Scientist: The target is a Bet v1-like protein from Dikarya, with this sequence: MASRIPMSNFVIESAVIEAPFSDVWHLIKLQDFAKFYSALEKSEWVKGTSPDTDIVRWTFKDGTVLEVKQEEHSTIEHYITYSIISSQPALTYTSAVSTVRLYPVTSGEHAGQTFVTWTGNFSSDADADAIEDAKFKRREALTDLAKAVAKK

The starting binder is: DELARLVRELRGNPEFRAAERAFRREMAEGGLSDEKREYILFRFRRRLRIIARQQRERRARAAR

Computed backbone of the complex, before any changes:
Amino acid sequence: MASRIPMSNFVIESAVIEAPFSDVWHLIKLQDFAKFYSALEKSEWVKGTSPDTDIVRWTFKDGTVLEVKQEEHSTIEHYITYSIISSQPALTYTSAVSTVRLYPVTSGEHAGQTFVTWTGNFSSDADADAIEDAKFKRREALTDLAKAVAKK
Amino acid sequence: DELARLVRELRGNPEFRAAERAFRREMAEGGLSDEKREYILFRFRRRLRIIARQQRERRARAAR
């Protein structure tokens, strides 16, 4: 039996993406996630509305449907924070709030590239399987993002 | 094993049938890495646990 690894209700995944900041930032809109994230079949505004009512539906290829609410969108500090407001099938935990944040890499061998973090804060009733699923999805999405912005 | 027990418990459940169809479609895709295959199986098993819990909860409420 493998020993258990300590778990927390906070997750973070990150990547350095070999692409200019503006190319990566352009894709970081909740309604555009299906343009890069291979697990999504569709992403679309639920109400087609103002920033104050921004609910996006993510339809996954596995049949899962999430509705996410844009809680903050900073074009100055380059992050987007969203919460899950509904899920079919229902979530196994009460709440999750996630942030995708970008930083330009300004020096060193990777200067001109983009550092992306994708965090999540989960309610204390999220179990180890929910946390592992969230981490894998974030890693998968970051890999897909890198592919979508890659220059030939 | 756990997957076999869940499949038996969920026989006839329409949510299980939908999850099984999605699982089979996903596993049939070309070019899957071993890591991706293991993740798909993990997610399927997890989804079955969720469906089973919800079914037990519905039955418990109905019995009151």

Every structure here, and every gain, loss or lack of change in binding, is computed rather than measured.

The first design changes binder Arg43 and Arg49 to Glu. That would impair recognition of the target. True?

Colleague: True, recognition is predicted to suffer. Both arginines sit on the binder's third helix, where Arg43 forms a salt bridge with target Asp62 and Arg49 with target Asp129. The variant has no reliable docked arrangement, plausibly because acids now face acids. The starting binder remains the current lead.

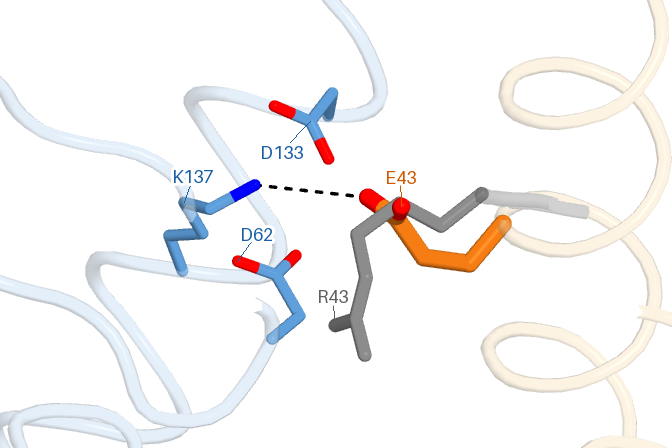
Binder Arg43 to Glu, with the old side chain gray, the new one orange, and target Asp62, Asp133 and Lys137 blue. Dashes in these pictures mark polar contacts in a single prediction; the discussion ignores those that don't recur across predictions.

Scientist: Summarise the binding consequence of Arg47 to Ile.

Colleague: Enhanced binding is predicted. On the third helix, Arg47 hydrogen-bonds to the backbone of target Asp62 and touches target Pro89, whereas Ile simply rests against Asp62. Neighbouring binder Arg46 trades a hydrogen bond to target Thr92 for a salt bridge with target Asp133, which may contribute. This design becomes the current lead.

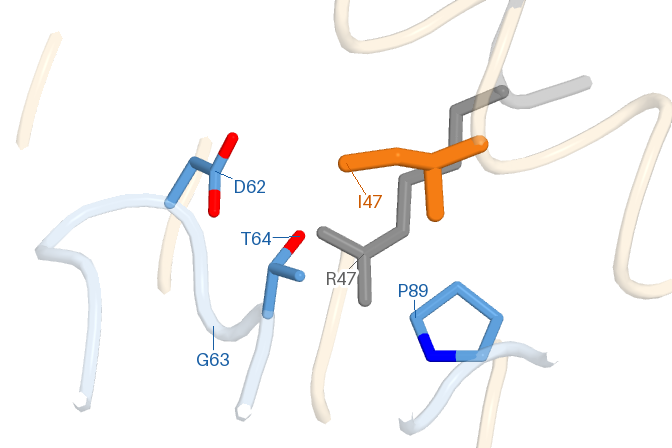
Binder Arg47 to Ile, beside target Asp62, Gly63, Thr64 and Pro89.

Scientist: Pick the word for binding with Phe42 to Trp and Arg46 to Pro: stronger or weaker?

Colleague: Much weaker, by prediction. Phe42 lies against target Asp129, Glu132 and Asp133, and Arg46 bridges to that same Asp133. The variant cannot be placed with confidence. Proline probably disrupts the third helix and tryptophan may crowd the target, but their effects are not separated.

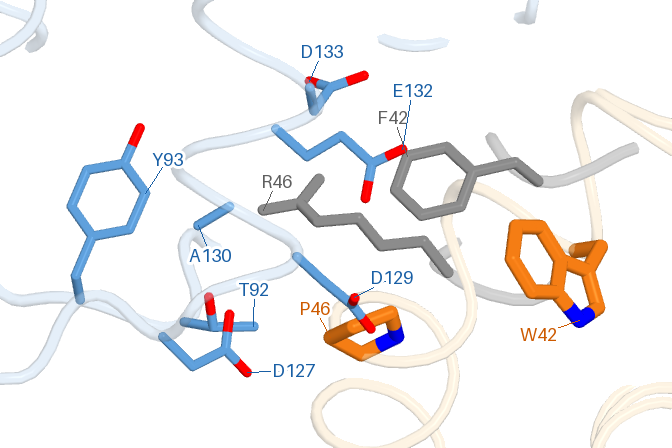
Binder Phe42 to Trp and Arg46 to Pro, overlaid on the lead's pose near target Asp129, Glu132 and Asp133.

Scientist: Arg25 to Tyr with Arg46 to Glu would impair recognition. True?

Colleague: True, and the predicted loss is large, with no dependable binding geometry. In the lead, Arg25 on the second helix hydrogen-bonds to the backbone of target Lys61. Glu46 would bring negative charge close to target Asp129 and Asp133, so repulsion is a likely cause, though losing Arg25 could also matter.

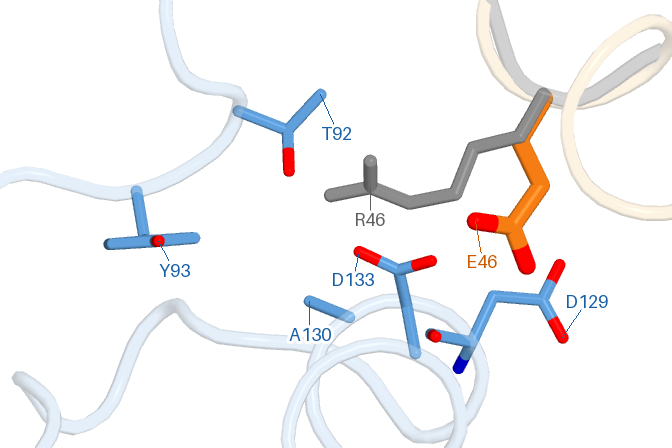
Binder Arg46 to Glu, overlaid on the lead's pose near target Asp129, Ala130 and Asp133.

Scientist: Sum up the effect of Glu15 to Thr, Lys36 to His and Ile50 to Ser.

Colleague: Reduced binding is expected. In the lead, Glu15 hydrogen-bonds to target Gln88, Lys36 pairs with target Glu140, and Ile50 sits against target Pro89 and Thr92. The new contacts are uncertain. Mostly neutral histidine could weaken the charge pair, and small, polar serine would cover less surface, but no single substitution can be blamed.

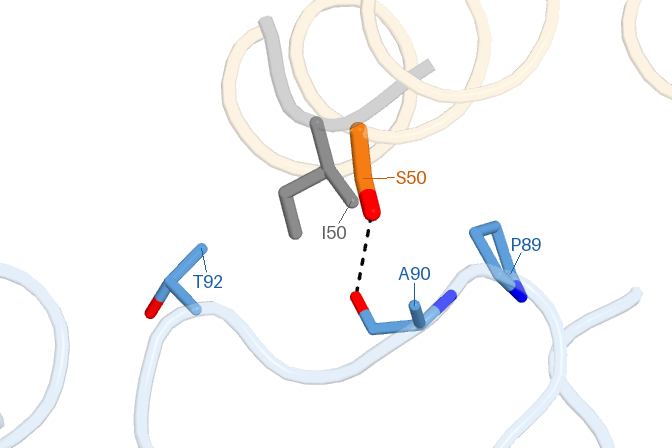
Binder Ile50 to Ser, beside target Pro89, Ala90 and Thr92.

Scientist: Tyr39 to Thr: stronger or weaker?

Colleague: Far weaker in the prediction. From the third helix, Tyr39 hydrogen-bonds to target Asp133 and Lys137 while leaning on target Phe136. With threonine, no convincing complex emerges. It keeps a hydroxyl, but presumably lacks both the reach for those polar partners and the broad ring surface that suits Phe136.

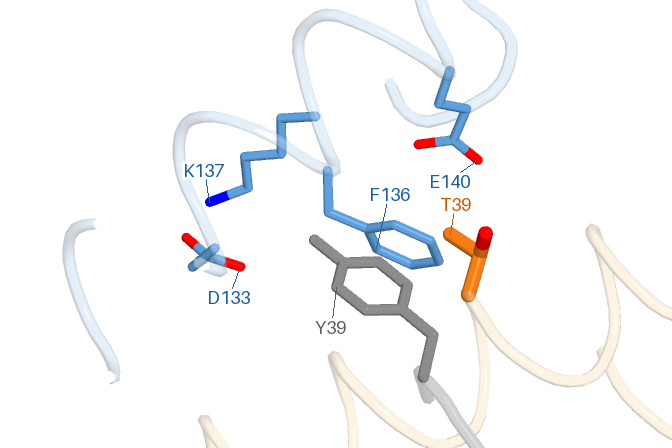
Binder Tyr39 to Thr, with target Asp133, Phe136, Lys137 and Glu140.

Scientist: Arg53 to Lys would impair recognition. True?

Colleague: Not true; predicted recognition stays about steady. Arg53, late in the third helix, only grazes target Thr92, and lysine makes no lasting target contact, while binder Arg46 regains its hydrogen bond to Thr92. Little seems to depend on that glancing touch. The current lead keeps Arg53.

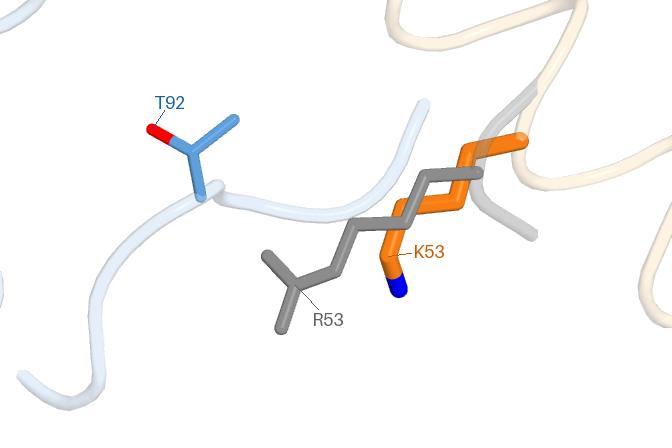
Binder Arg53 to Lys, near target Thr92.

Scientist: What is the binding consequence of Tyr39 to Met with Gln54 to Tyr?

Colleague: Sharply reduced binding is predicted, and the new side chains cannot be reliably located. Methionine is hydrophobic but cannot reproduce tyrosine's hydrogen bonds to target Asp133 and Lys137. Binder Gln54 only brushes target Pro89 and Ala90, so losing Tyr39 is the likelier cause, although a ring at 54 could add to it.

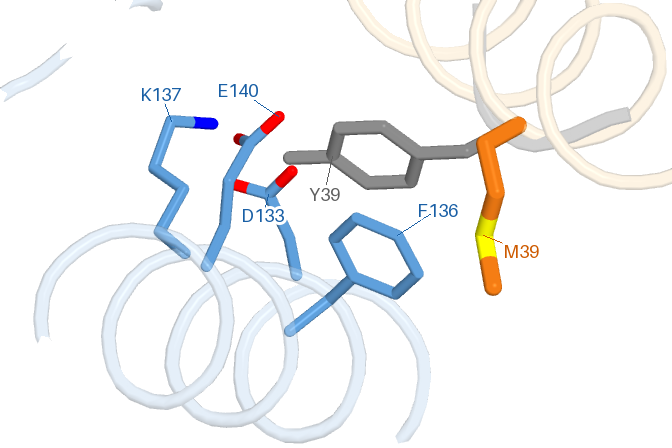
Binder Tyr39 to Met, overlaid on the lead's pose near target Asp133, Phe136 and Lys137.

Scientist: Choose the word for Arg43 to Ile: stronger or weaker?

Colleague: Weaker, by a wide computed margin. Arg43 both lies against target Asp62 and forms a salt bridge with it. Isoleucine is short and uncharged, and the variant finds no trustworthy fit. That suggests this acidic target loop needs a positive partner at binder position 43.

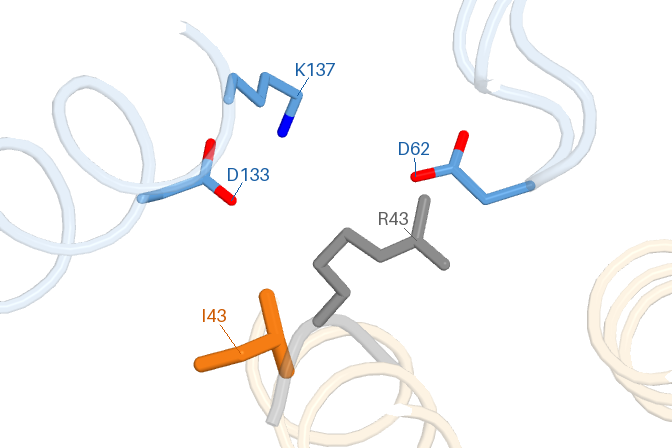
Binder Arg43 to Ile, overlaid on the lead's pose near target Asp62, Asp133 and Lys137.

Scientist: Ile50 to Phe would impair recognition. True?

Colleague: True, modelled recognition declines. Ile50, on the third helix, nestles against Pro89 and Thr92 in a target loop, and how the variant docks is unclear. Hydrophobicity alone appears insufficient: a rigid aromatic ring may be a poor shape for this spot.

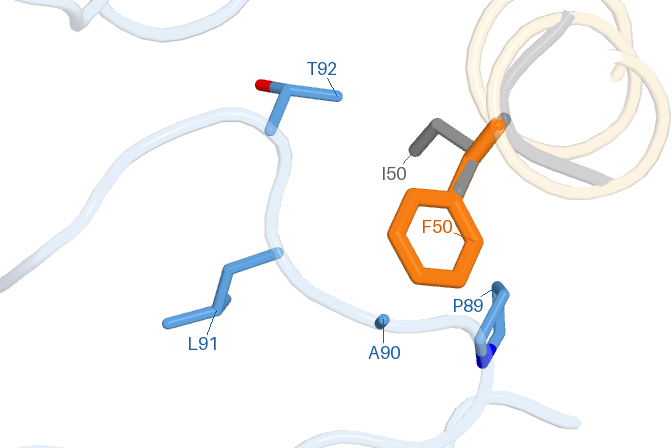
Binder Ile50 to Phe, overlaid on the lead's pose near target Pro89, Ala90, Leu91 and Thr92.

Scientist: Summarise what Arg25 to Glu with Lys36 to Asn does to binding.

Colleague: Predicted binding falls, and no well-defined complex appears. Glutamate cannot donate Arg25's hydrogen bond to the backbone of target Lys61, and neutral asparagine cannot replace Lys36's salt bridge with target Glu140. Either loss, or both, could be responsible.

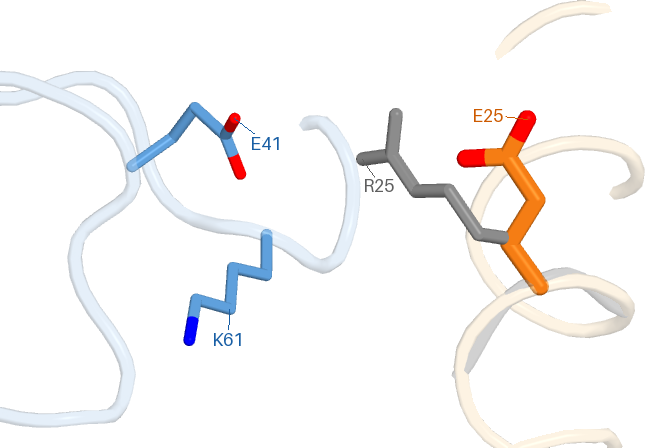
Binder Arg25 to Glu, overlaid on the lead's pose near target Glu41 and Lys61.

Scientist: And Glu15 to His, stronger or weaker?

Colleague: Neither; predicted binding is about equal. This second-helix position exchanges a hydrogen bond to target Gln88 for simple contact with the same residue, so that bond looks dispensable. The current lead retains Glu15.

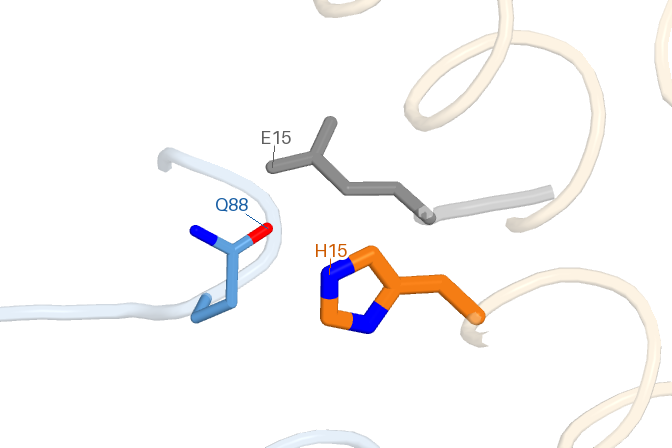
Binder Glu15 to His, beside target Gln88.

Scientist: Tyr39 to Gln, Ile50 to Gln and Gln54 to Trp together would impair recognition. True?

Colleague: True, severely so in the prediction, which leaves the contacts unresolved. Gln39 can form hydrogen bonds but has no ring to lay against target Phe136. Gln50 and Trp54 would add polarity and bulk, respectively, near target Pro89. The result fits a need for Tyr39 without isolating it.

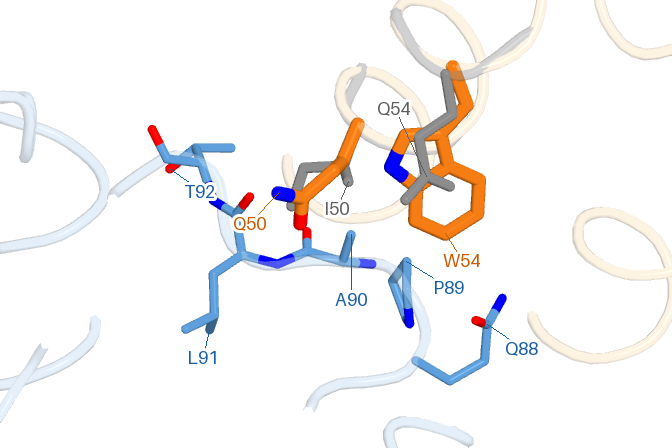
Binder Ile50 to Gln and Gln54 to Trp, overlaid on the lead's pose along target Gln88 through Thr92.

Scientist: Give the binding consequence of Arg46 to Tyr.

Colleague: Essentially unaltered, as computed. Tyrosine keeps arginine's contact with target Asp129, Ala130 and Asp133, loses the salt bridge to Asp133, and hydrogen-bonds to target Thr92. Binder Ile47 loses touch with target Asp62. Covering this patch may matter more than carrying a positive charge there. The current lead is unchanged.

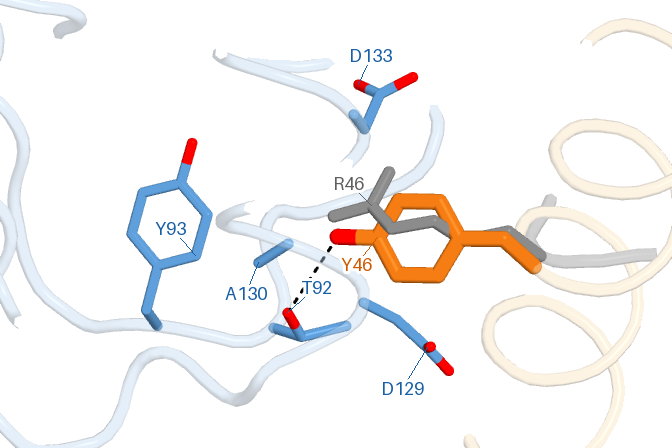
Binder Arg46 to Tyr, with target Thr92, Asp129, Ala130 and Asp133.

Scientist: Pick the word for Arg43 to Lys: stronger or weaker?

Colleague: Much stronger, according to the prediction. Lysine preserves both the close contact and the salt bridge with target Asp62. Binder Arg46 regains its hydrogen bond to target Thr92, and binder Ile47 no longer touches Asp62. These small shifts do not explain so large a gain. Lys43 joins Ile47 in the current lead.

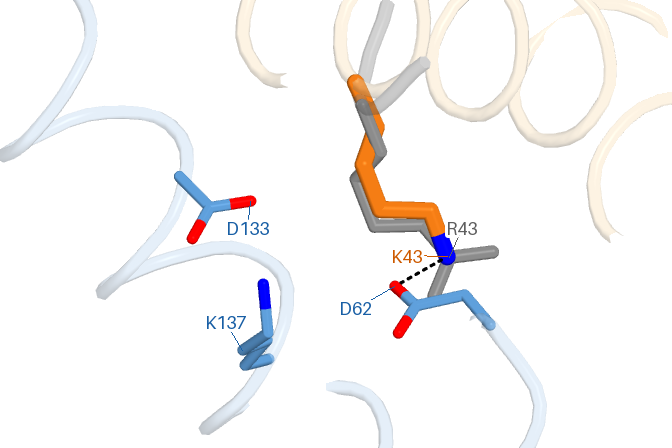
Binder Arg43 to Lys, with target Asp62, Asp133 and Lys137.

Scientist: Ala22 to Asn, Phe42 to Met and Ile50 to Met would impair recognition. True?

Colleague: Not true; recognition is predicted to improve. On the second helix, Asn22 keeps alanine's contact with target Asp62 and adds a hydrogen bond to its backbone. Met42 covers target Asp129, Glu132 and Asp133 as phenylalanine does. Met50 still meets target Pro89 but touches Leu91 in place of Thr92, perhaps because a flexible chain can follow the loop.

Elsewhere, binder Glu35 gains a salt bridge with target Arg139, and binder Ile47 returns to Asp62. Binder Arg46 settles against Asp133 and loses its bond to Thr92. All three substitutions enter the current lead, with no way to divide the credit.

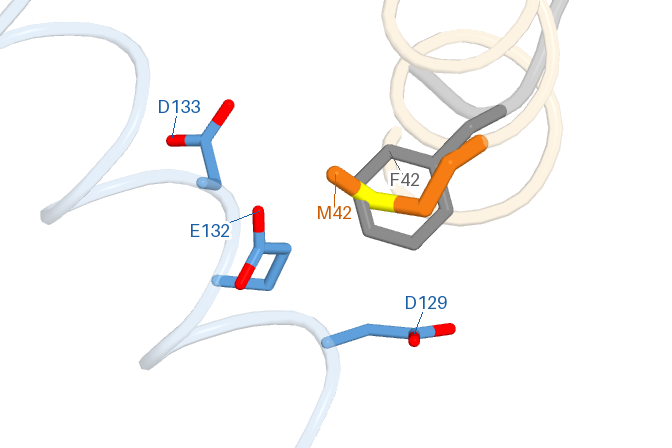
Binder Phe42 to Met, beside target Asp129, Glu132 and Asp133.

Scientist: Summarise the binding consequence of Arg46 to Leu with Arg49 to Lys.

Colleague: Enhanced binding is expected. Leu46 still covers target Asp129, Ala130 and Asp133. It gives up the salt bridge with Asp133 but also removes a positive charge near target Lys137, possibly easing repulsion. Lys49 bridges to both target Asp127 and Asp129, where arginine reaches only Asp129.

Binder Arg45 now pairs with Asp129 too, and binder Met50 adds contact with target Ala90. Against that, binder Glu2 comes close to the like-charged Asp129, and target Asp62 loses its hydrogen bond from Asn22 and its contact with Ile47. Both substitutions are carried forward, though neither is assessed alone.

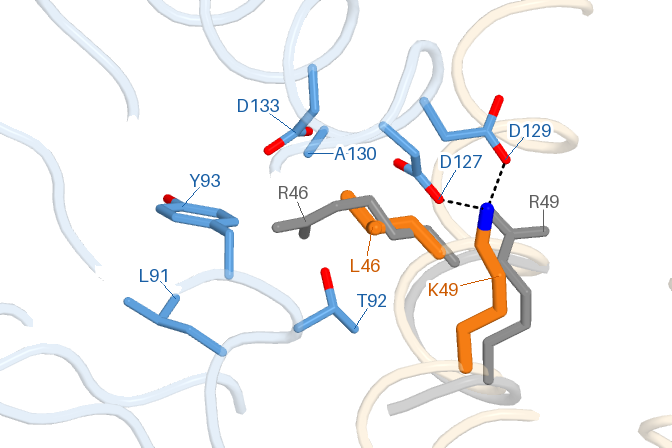
Binder Arg46 to Leu and Arg49 to Lys, with target Asp127, Asp129, Ala130 and Asp133.

Scientist: Which design is best overall?

Colleague: That one, which is predicted to bind far better than the start, with a confidently modelled interface. It carries Asn22, Met42, Lys43, Leu46, Ile47, Lys49 and Met50, and its sequence is: DELARLVRELRGNPEFRAAERNFRREMAEGGLSDEKREYILMKFRLILKMIARQQRERRARAAR

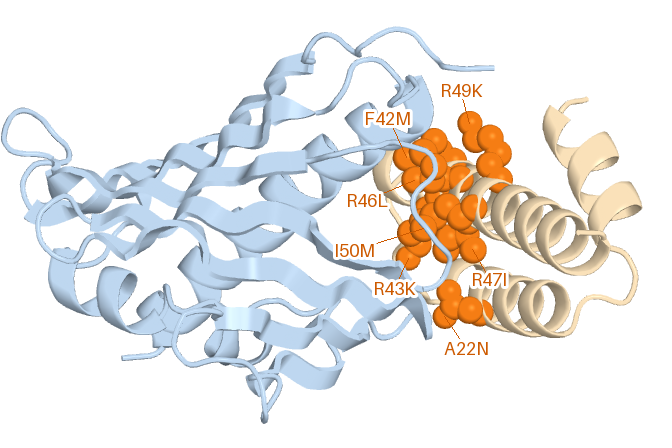
The whole final complex, with the target pale blue, the binder pale orange and the side chains that differ from the start as orange spheres.

Scientist: So what does this target want from a binder?

Colleague: The predictions favor an interface carried mainly by the binder's third helix. The clearest preferences are tyrosine at 39, with its ring against target Phe136 and its hydroxyl reaching Asp133 and Lys137, and a positive residue at 43 facing target Asp62, where lysine does much better than arginine. Lysines at 36 and 49 also appear to suit target Glu140 and the Asp127 and Asp129 pair, respectively, though that evidence comes from combined substitutions.

Around these anchors, the predictions favor nonaromatic hydrophobic side chains: isoleucine at 47 and, as parts of combinations, methionine at 42 and 50 and leucine at 46. Position 46 seems to need surface coverage more than charge, despite the nearby target acids. Binder positions 15 and 53 tolerate the single substitutions tried.

The predictions argue against replacing Tyr39, removing the positive charge at 43 or putting phenylalanine at 50. With less certainty, they also disfavor acids at 46 and 49, proline within the third helix, polar residues at 50, and giving up Arg25 or Lys36.